Substitutions in a minibinder against a tetratricopeptide repeat protein

The target is a tetratricopeptide repeat protein with this sequence: MSTMIDNLRAQCGGPRDGALLRFSLGNALSGEGRHAEAVEELRRAVQFDPGYSAAWKLLGKTLVALEDNDAAADAYHHGITAARARGDKQAEKEMTVFLRRLGR

The starting design is an 80-residue minibinder: SKNYEIARKILEELEKFEKKLKKYEDKFTPDERDEYQSAKVWIYVFRIFLEFNLDIQESDLKIGIDSLKKLIEIYKRLNQ

Backbone model:
Amino acid sequence: MSTMIDNLRAQCGGPRDGALLRFSLGNALSGEGRHAEAVEELRRAVQFDPGYSAAWKLLGKTLVALEDNDAAADAYHHGITAARARGDKQAEKEMTVFLRRLGR
Amino acid sequence: SKNYEIARKILEELEKFEKKLKKYEDKFTPDERDEYQSAKVWIYVFRIFLEFNLDIQESDLKIGIDSLKKLIEIYKRLNQ
Repeated sequence: MSTMIDNLRAQCGGPRDGALLRFSLGNALSGEGRHAEAVEELRRAVQFDPGYSAAWKLLGKTLVALEDNDAAADAYHHGITAARARGDKQAEKEMTVFLRRLGR
Repeated sequence: SKNYEIARKILEELEKFEKKLKKYEDKFTPDERDEYQSAKVWIYVFRIFLEFNLDIQESDLKIGIDSLKKLIEIYKRLNQ
């Protein structure tokens, strides 16, 4: 039986690949607790679009779930820069709080 | 924004035709079945974009429009 995750993966590497597709896949994987796989896809999302603040935020949260707090802090720093560039003050404040919780 | 309004309309139309086509699934050609399944993926993708207020690019909108065109073509063939 195909799942939505399998169907999303089927489009990776094809003509419909991109930041939104990779974010959607990463979000689905994270929602199922498949954190290592989610990190891989979310890194691809921010490779497609380094300004994708929502992808940086989810990447950071997923890395916290994997207990990789140094990588999580790095993701949140990139996410803050992206949020600031698009004028998203709420996302900027939110990720600043997340960084503080990590002691970074 | 203008892109959010366009995406919402695309999603609405995709969901409409996906529902209209559900009863014809056993009559799809193999290519039509692939396009129908791809459209369901992009319905999911567009729902994620809207629910999380994400960024959307013109290329994403084009994928949605192309998917919708394919569903309408299938519907026209089967609903004659």

All structures and binding changes here are computed predictions, not measurements.

Trial 1. For V41L, the call is much worse predicted binding than in the starting design, which serves as the parent. V41 sits on binder helix 2 and rests against N7 and L8 of a target helix. With leucine there, no reliable complex emerges. Leucine is still hydrophobic but reaches farther, so the likely problem is a lack of room.

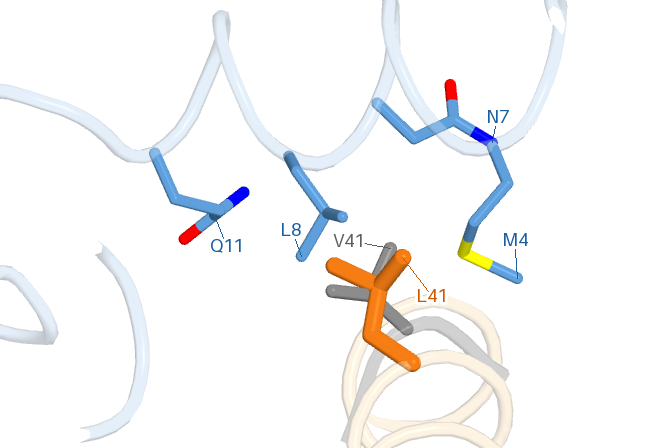
V41L beside target M4, N7, L8 and Q11, with the old side chain in gray, the new one in orange and target residues in blue. These views use one predicted model apiece and draw its polar contacts as dashes; the text follows the consensus of the predictions, so the two can differ.

Trial 2. Predicted binding with W42N worsens sharply. The tryptophan, on helix 2, hydrogen bonds to target Q11 and lies against target R16 and L21. Asparagine keeps only a link to R16, now a hydrogen bond. Binder Y44 picks up target S24, but binder S38 loses its hydrogen bond to target Q11 and binder D60 leaves target L20. A small amide apparently cannot replace the broad indole ring.

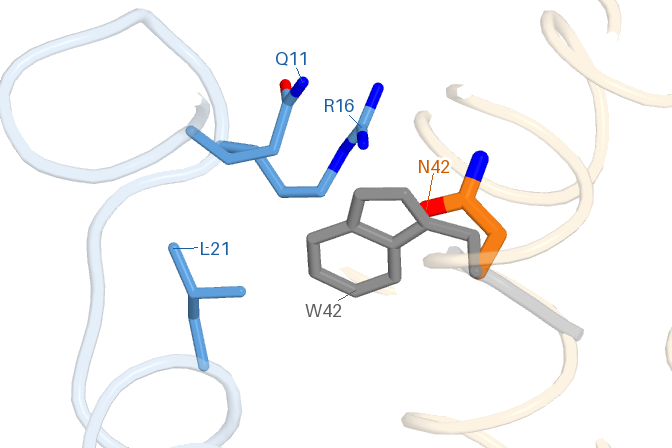
W42N with target Q11, R16 and L21.

Trial 3. Consider F52Q. Relative to the parent, modelled affinity is greatly lowered. F52, late in helix 2, only grazes target N27. The glutamine meets target F23, while binder I56 loses touch with target L20. These modest shifts hardly explain so large a drop, though the ring may help support the neighbouring binder loop.

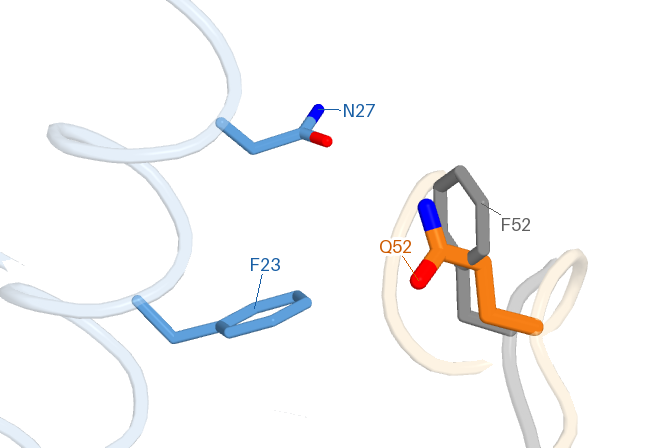
F52Q with target F23 and N27.

Trial 4. E35Y appears to impair predicted binding severely. In the parent, this helix 2 glutamate forms a salt bridge with target R16. Tyrosine removes the charge and adds a bulky ring, and the binder no longer docks convincingly. Either change could be responsible.

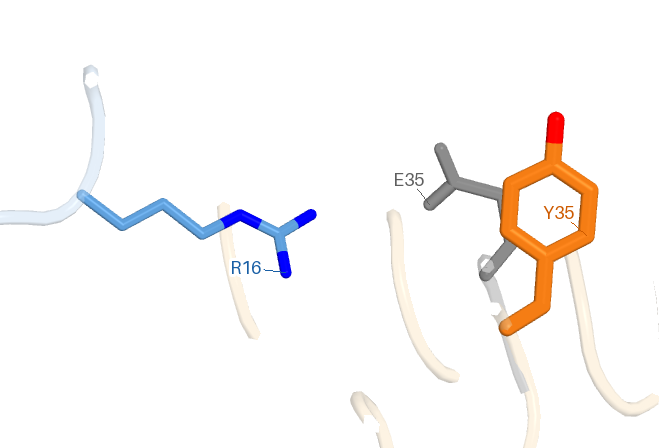
E35Y next to target R16.

Trial 5. For Y44F, the prediction is far weaker binding. Y44, on helix 2, lies against target M4 and L8, a greasy patch that ought to suit phenylalanine too. Yet the variant has no trustworthy placement. This suggests that the hydroxyl matters, although the parent's contacts show no hydrogen bond to explain why.

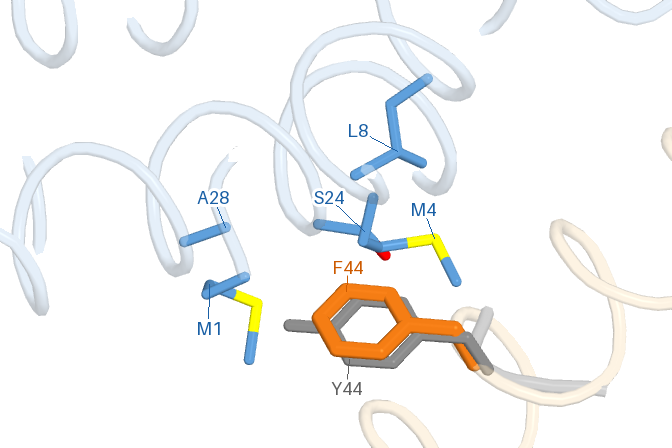
Y44F among target M1, M4, L8, S24 and A28.

Trial 6. Computed binding with Q57L improves. Q57, in the binder loop between helices 2 and 3, only brushes target D49, and the leucine makes no persistent contact with the target. Direct contacts therefore do not explain the gain, and an effect on the loop's conformation is only a guess. The Q57L design becomes the parent.

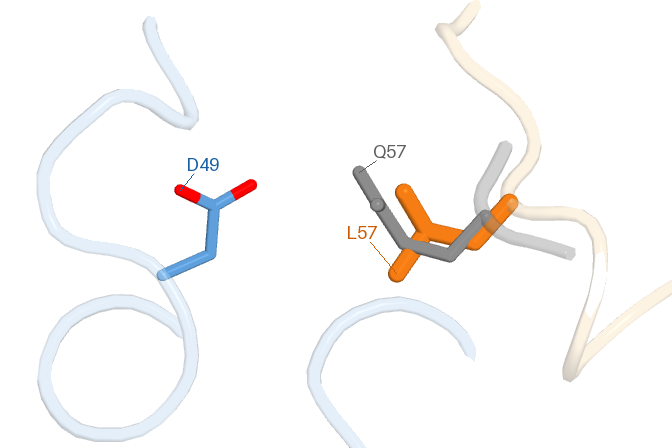
Q57L with target D49.

Trial 7. Consider W42M. Against the new parent, expected affinity falls steeply. Methionine is large and hydrophobic, but it lacks both the ring NH for bonding to target Q11 and the flat face that tryptophan offers target R16 and L21. No dependable complex is found, so hydrophobicity alone seems insufficient here.

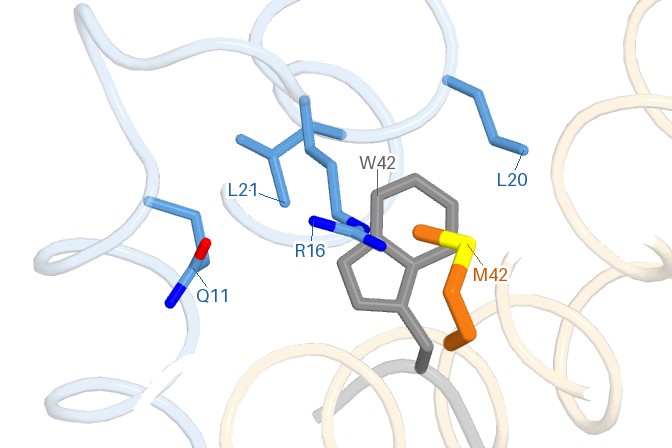
W42M with target Q11, R16, L20 and L21.

Trial 8. L54E appears to weaken modelled binding. In the parent, this loop leucine leans on target F23. Glutamate instead contacts target Y52 and A54, hydrogen bonds to target S53 and the A54 backbone, and forms a salt bridge with target R86. Binder W42 also gains target L20, and binder F52 trades target N27 for A54. However, the carboxylate sits near target D88. That repulsion, the cost of desolvating a charge and the lost F23 contact plausibly outweigh the new interactions.

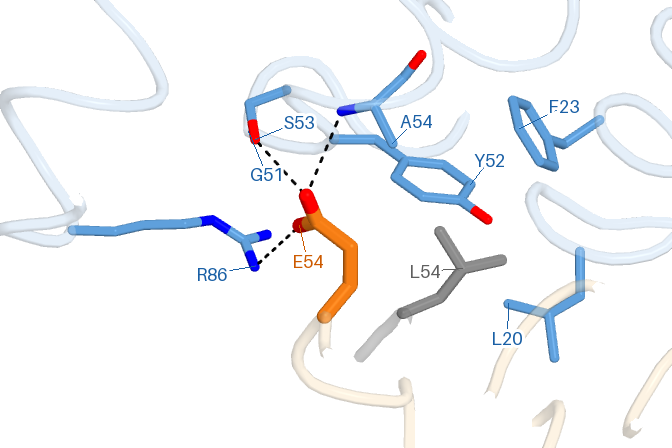
L54E among target residues including F23, Y52, S53, A54 and R86.

Trial 9. For W42V, the computed verdict is much worse binding. Valine is probably too short to cover target R16 and L21 as tryptophan does, and its side chain cannot hydrogen bond to target Q11. The variant's position on the target is too uncertain to assign new contacts.

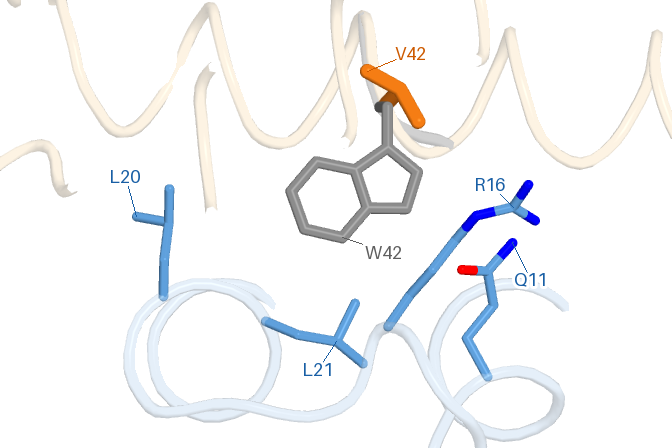
W42V laid onto the parent's pose, with target Q11, R16, L20 and L21.

Trial 10. Predicted binding with K40H deteriorates markedly. At this helix 2 position, lysine and histidine both just skim target M4. The visible difference lies elsewhere, as binder I48 loses contact with target S24. Histidine is a poorer helix former and may unsettle the binding helix, but the local contacts do not account for the penalty.

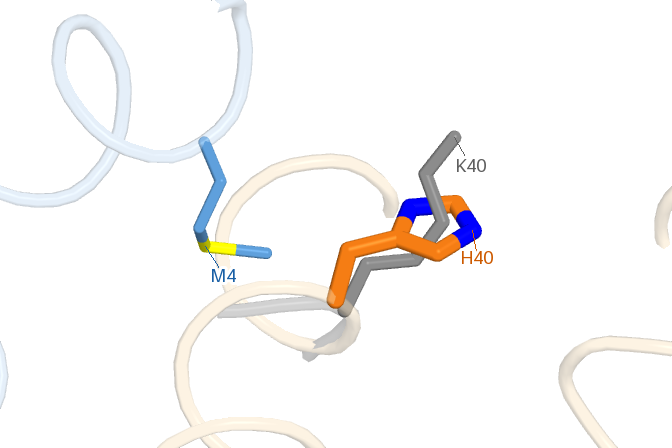
K40H beside target M4.

Trial 11. Consider F52Q again, now in the Q57L background. Predicted affinity is greatly reduced. In this parent the phenylalanine is seated against both target F23 and N27, and with glutamine no credible docking remains. The agreement with trial 3 suggests that a large nonpolar ring suits this site better than an amide.

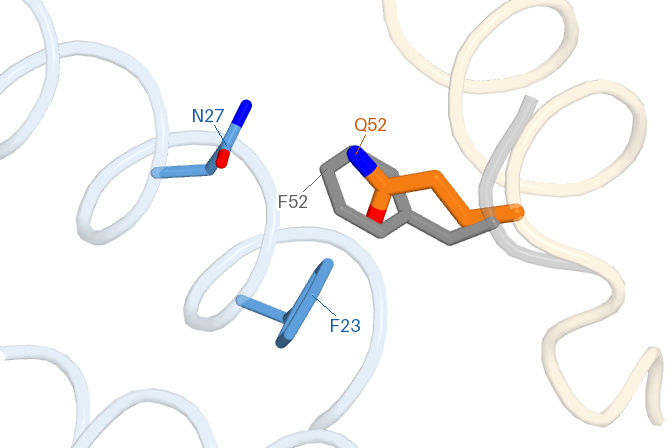
F52Q laid onto the parent's pose, with target F23 and N27.

Trial 12. V45Y appears to damage computed binding badly. V45 lies mid-way along the contact face of helix 2, against target L20. The tyrosine variant cannot be placed with any certainty. As at position 41, the simplest reading is that a compact residue fits and a larger one holds the helices apart.

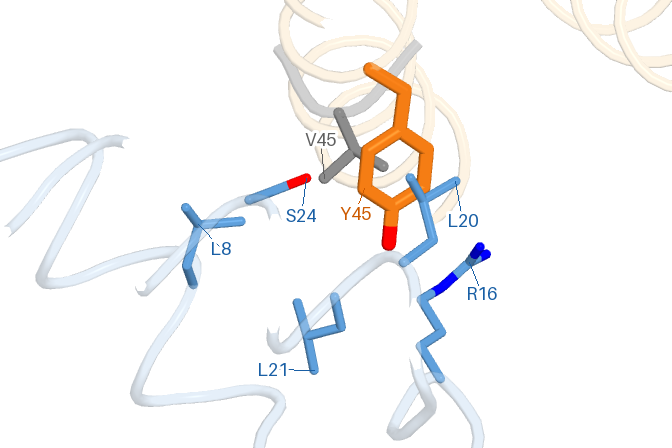
V45Y among target L8, R16, L20, L21 and S24.

Trial 13. For F49L, the call is better predicted binding. Both side chains reach from helix 2 to target L20, and binder I56 gives up its own contact with that residue. Leucine may simply fit against L20 more comfortably than a rigid ring, although no new contact accounts for the gain. F49L is carried forward with Q57L in the new parent.

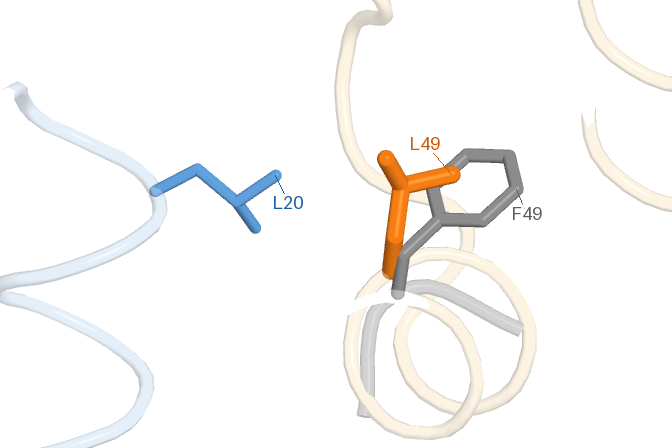
F49L against target L20.

Trial 14. Modelled binding with Y44W worsens greatly. In this parent, Y44 nestles among target M1, M4 and L8. The variant docks in a different way, with the tryptophan against target K93, T96 and V97. Presumably the larger ring does not suit the original site. Together with Y44F, this points to a preference for tyrosine over aromatics in general.

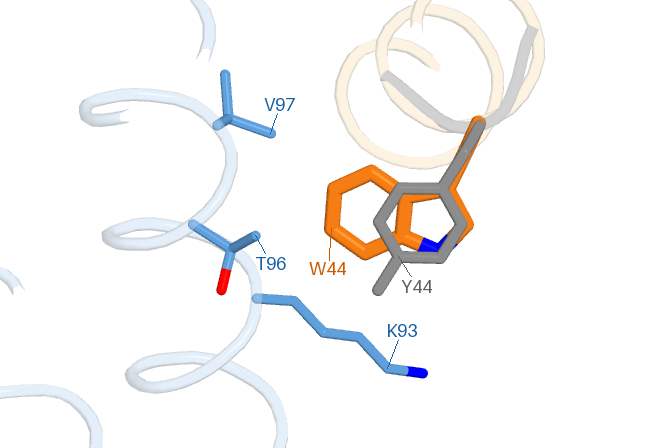
Y44W with the old binder laid onto the new pose, beside target K93, T96 and V97.

Trial 15. Consider D60I. Compared with the parent, expected affinity is much lower. D60, on helix 3, touches target L20, so a hydrophobic replacement looks chemically reasonable. Isoleucine does keep that contact, and binder Y44 gains target S24, which leaves the drop unexplained by the interface. The aspartate may help stabilize the early part of its helix, where negative charge is often favorable.

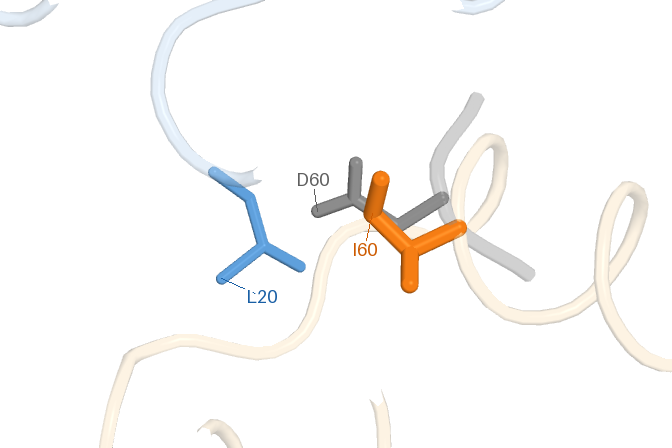
D60I beside target L20.

Trial 16. W42I appears to cost a great deal of predicted binding. Isoleucine offers no side-chain hydrogen bond for target Q11 and no ring to lay against target R16 and L21, and the complex becomes poorly defined. With asparagine, methionine and valine also strongly disfavored, the site seems to need the indole's combination of size, flatness and hydrogen bonding.

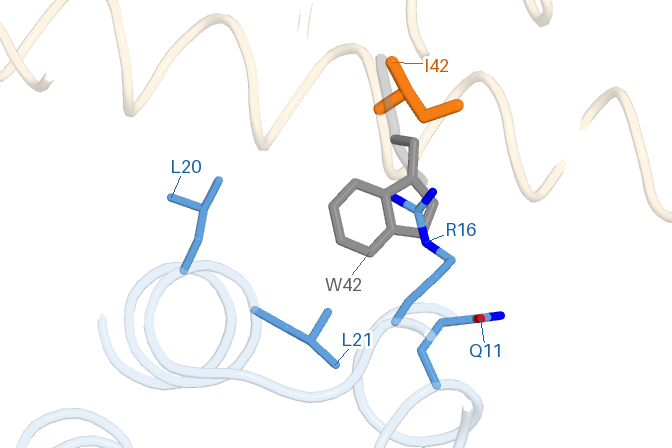
W42I with target Q11, R16, L20 and L21.

Trial 17. For I63N, the prediction is far poorer binding. I63, on helix 3, rests against target R16. Asparagine still reaches that arginine, but binder W42 loses its contact with target L21. The isoleucine may therefore buttress the tryptophan in a way that a smaller, polar side chain cannot.

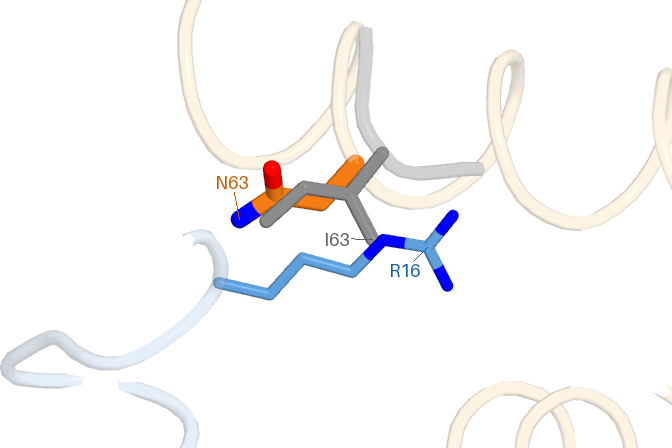
I63N next to target R16.

Trial 18. Predicted binding with D66N worsens. Either residue, on helix 3, makes only glancing contact with target R16. Removing the negative charge may weaken a longer-range attraction to the arginine. Binder E35 regains its salt bridge with target R16, which the parent lacks, but this evidently does not compensate.

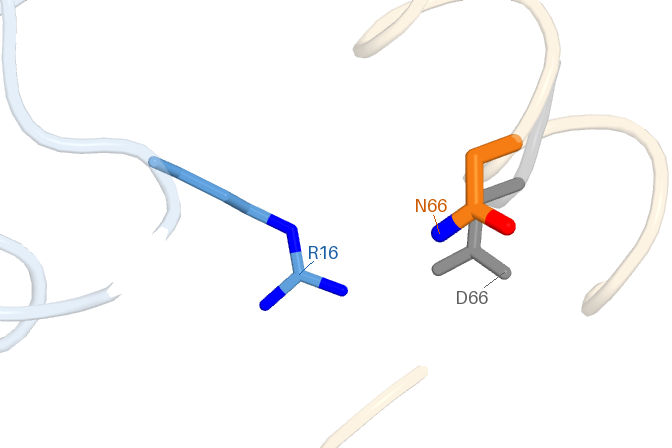
D66N near target R16.

The best design overall carries Q57L and F49L, and it is predicted to bind far better than the start, with a confidently modelled interface. Its sequence is: SKNYEIARKILEELEKFEKKLKKYEDKFTPDERDEYQSAKVWIYVFRILLEFNLDILESDLKIGIDSLKKLIEIYKRLNQ

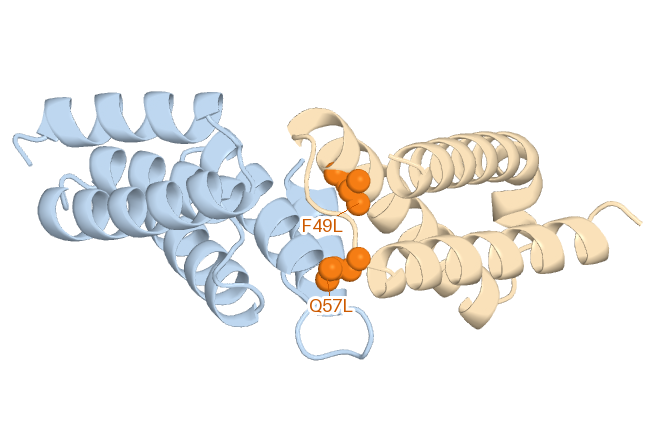
The whole final complex, with the target in pale blue, the binder in pale orange and the side chains that differ from the start as orange spheres.

The predictions favor a binder that lays one closely fitted helix across the target's hydrophobic M4, L8, L20, L21 and F23. On that helix they favor tryptophan at 42, bonding to target Q11 and covering target R16 and L21, and tyrosine at 44, against target M1, M4 and L8. Compact valines suit 41 and 45, leucine is preferred to phenylalanine at 49, and phenylalanine is preferred to glutamine at 52. Binder S38 hydrogen bonds to target Q11 and R16, binder I48 meets target F23, and binder D55 pairs with target R86, though none of these positions is varied.

Around that helix, the predictions favor leucine at binder positions 54 and 57, isoleucine at 63, and keeping E35, K40, D60 and D66. They argue against enlarging 41 or 45, replacing W42 or Y44, putting polar side chains at 52, 54 or 63, and removing acidic residues near target R16. Extra contacts are no guarantee of better predicted affinity: the polar network of L54E loses to a simple hydrophobic contact, while neither retained leucine gains a new partner on the target.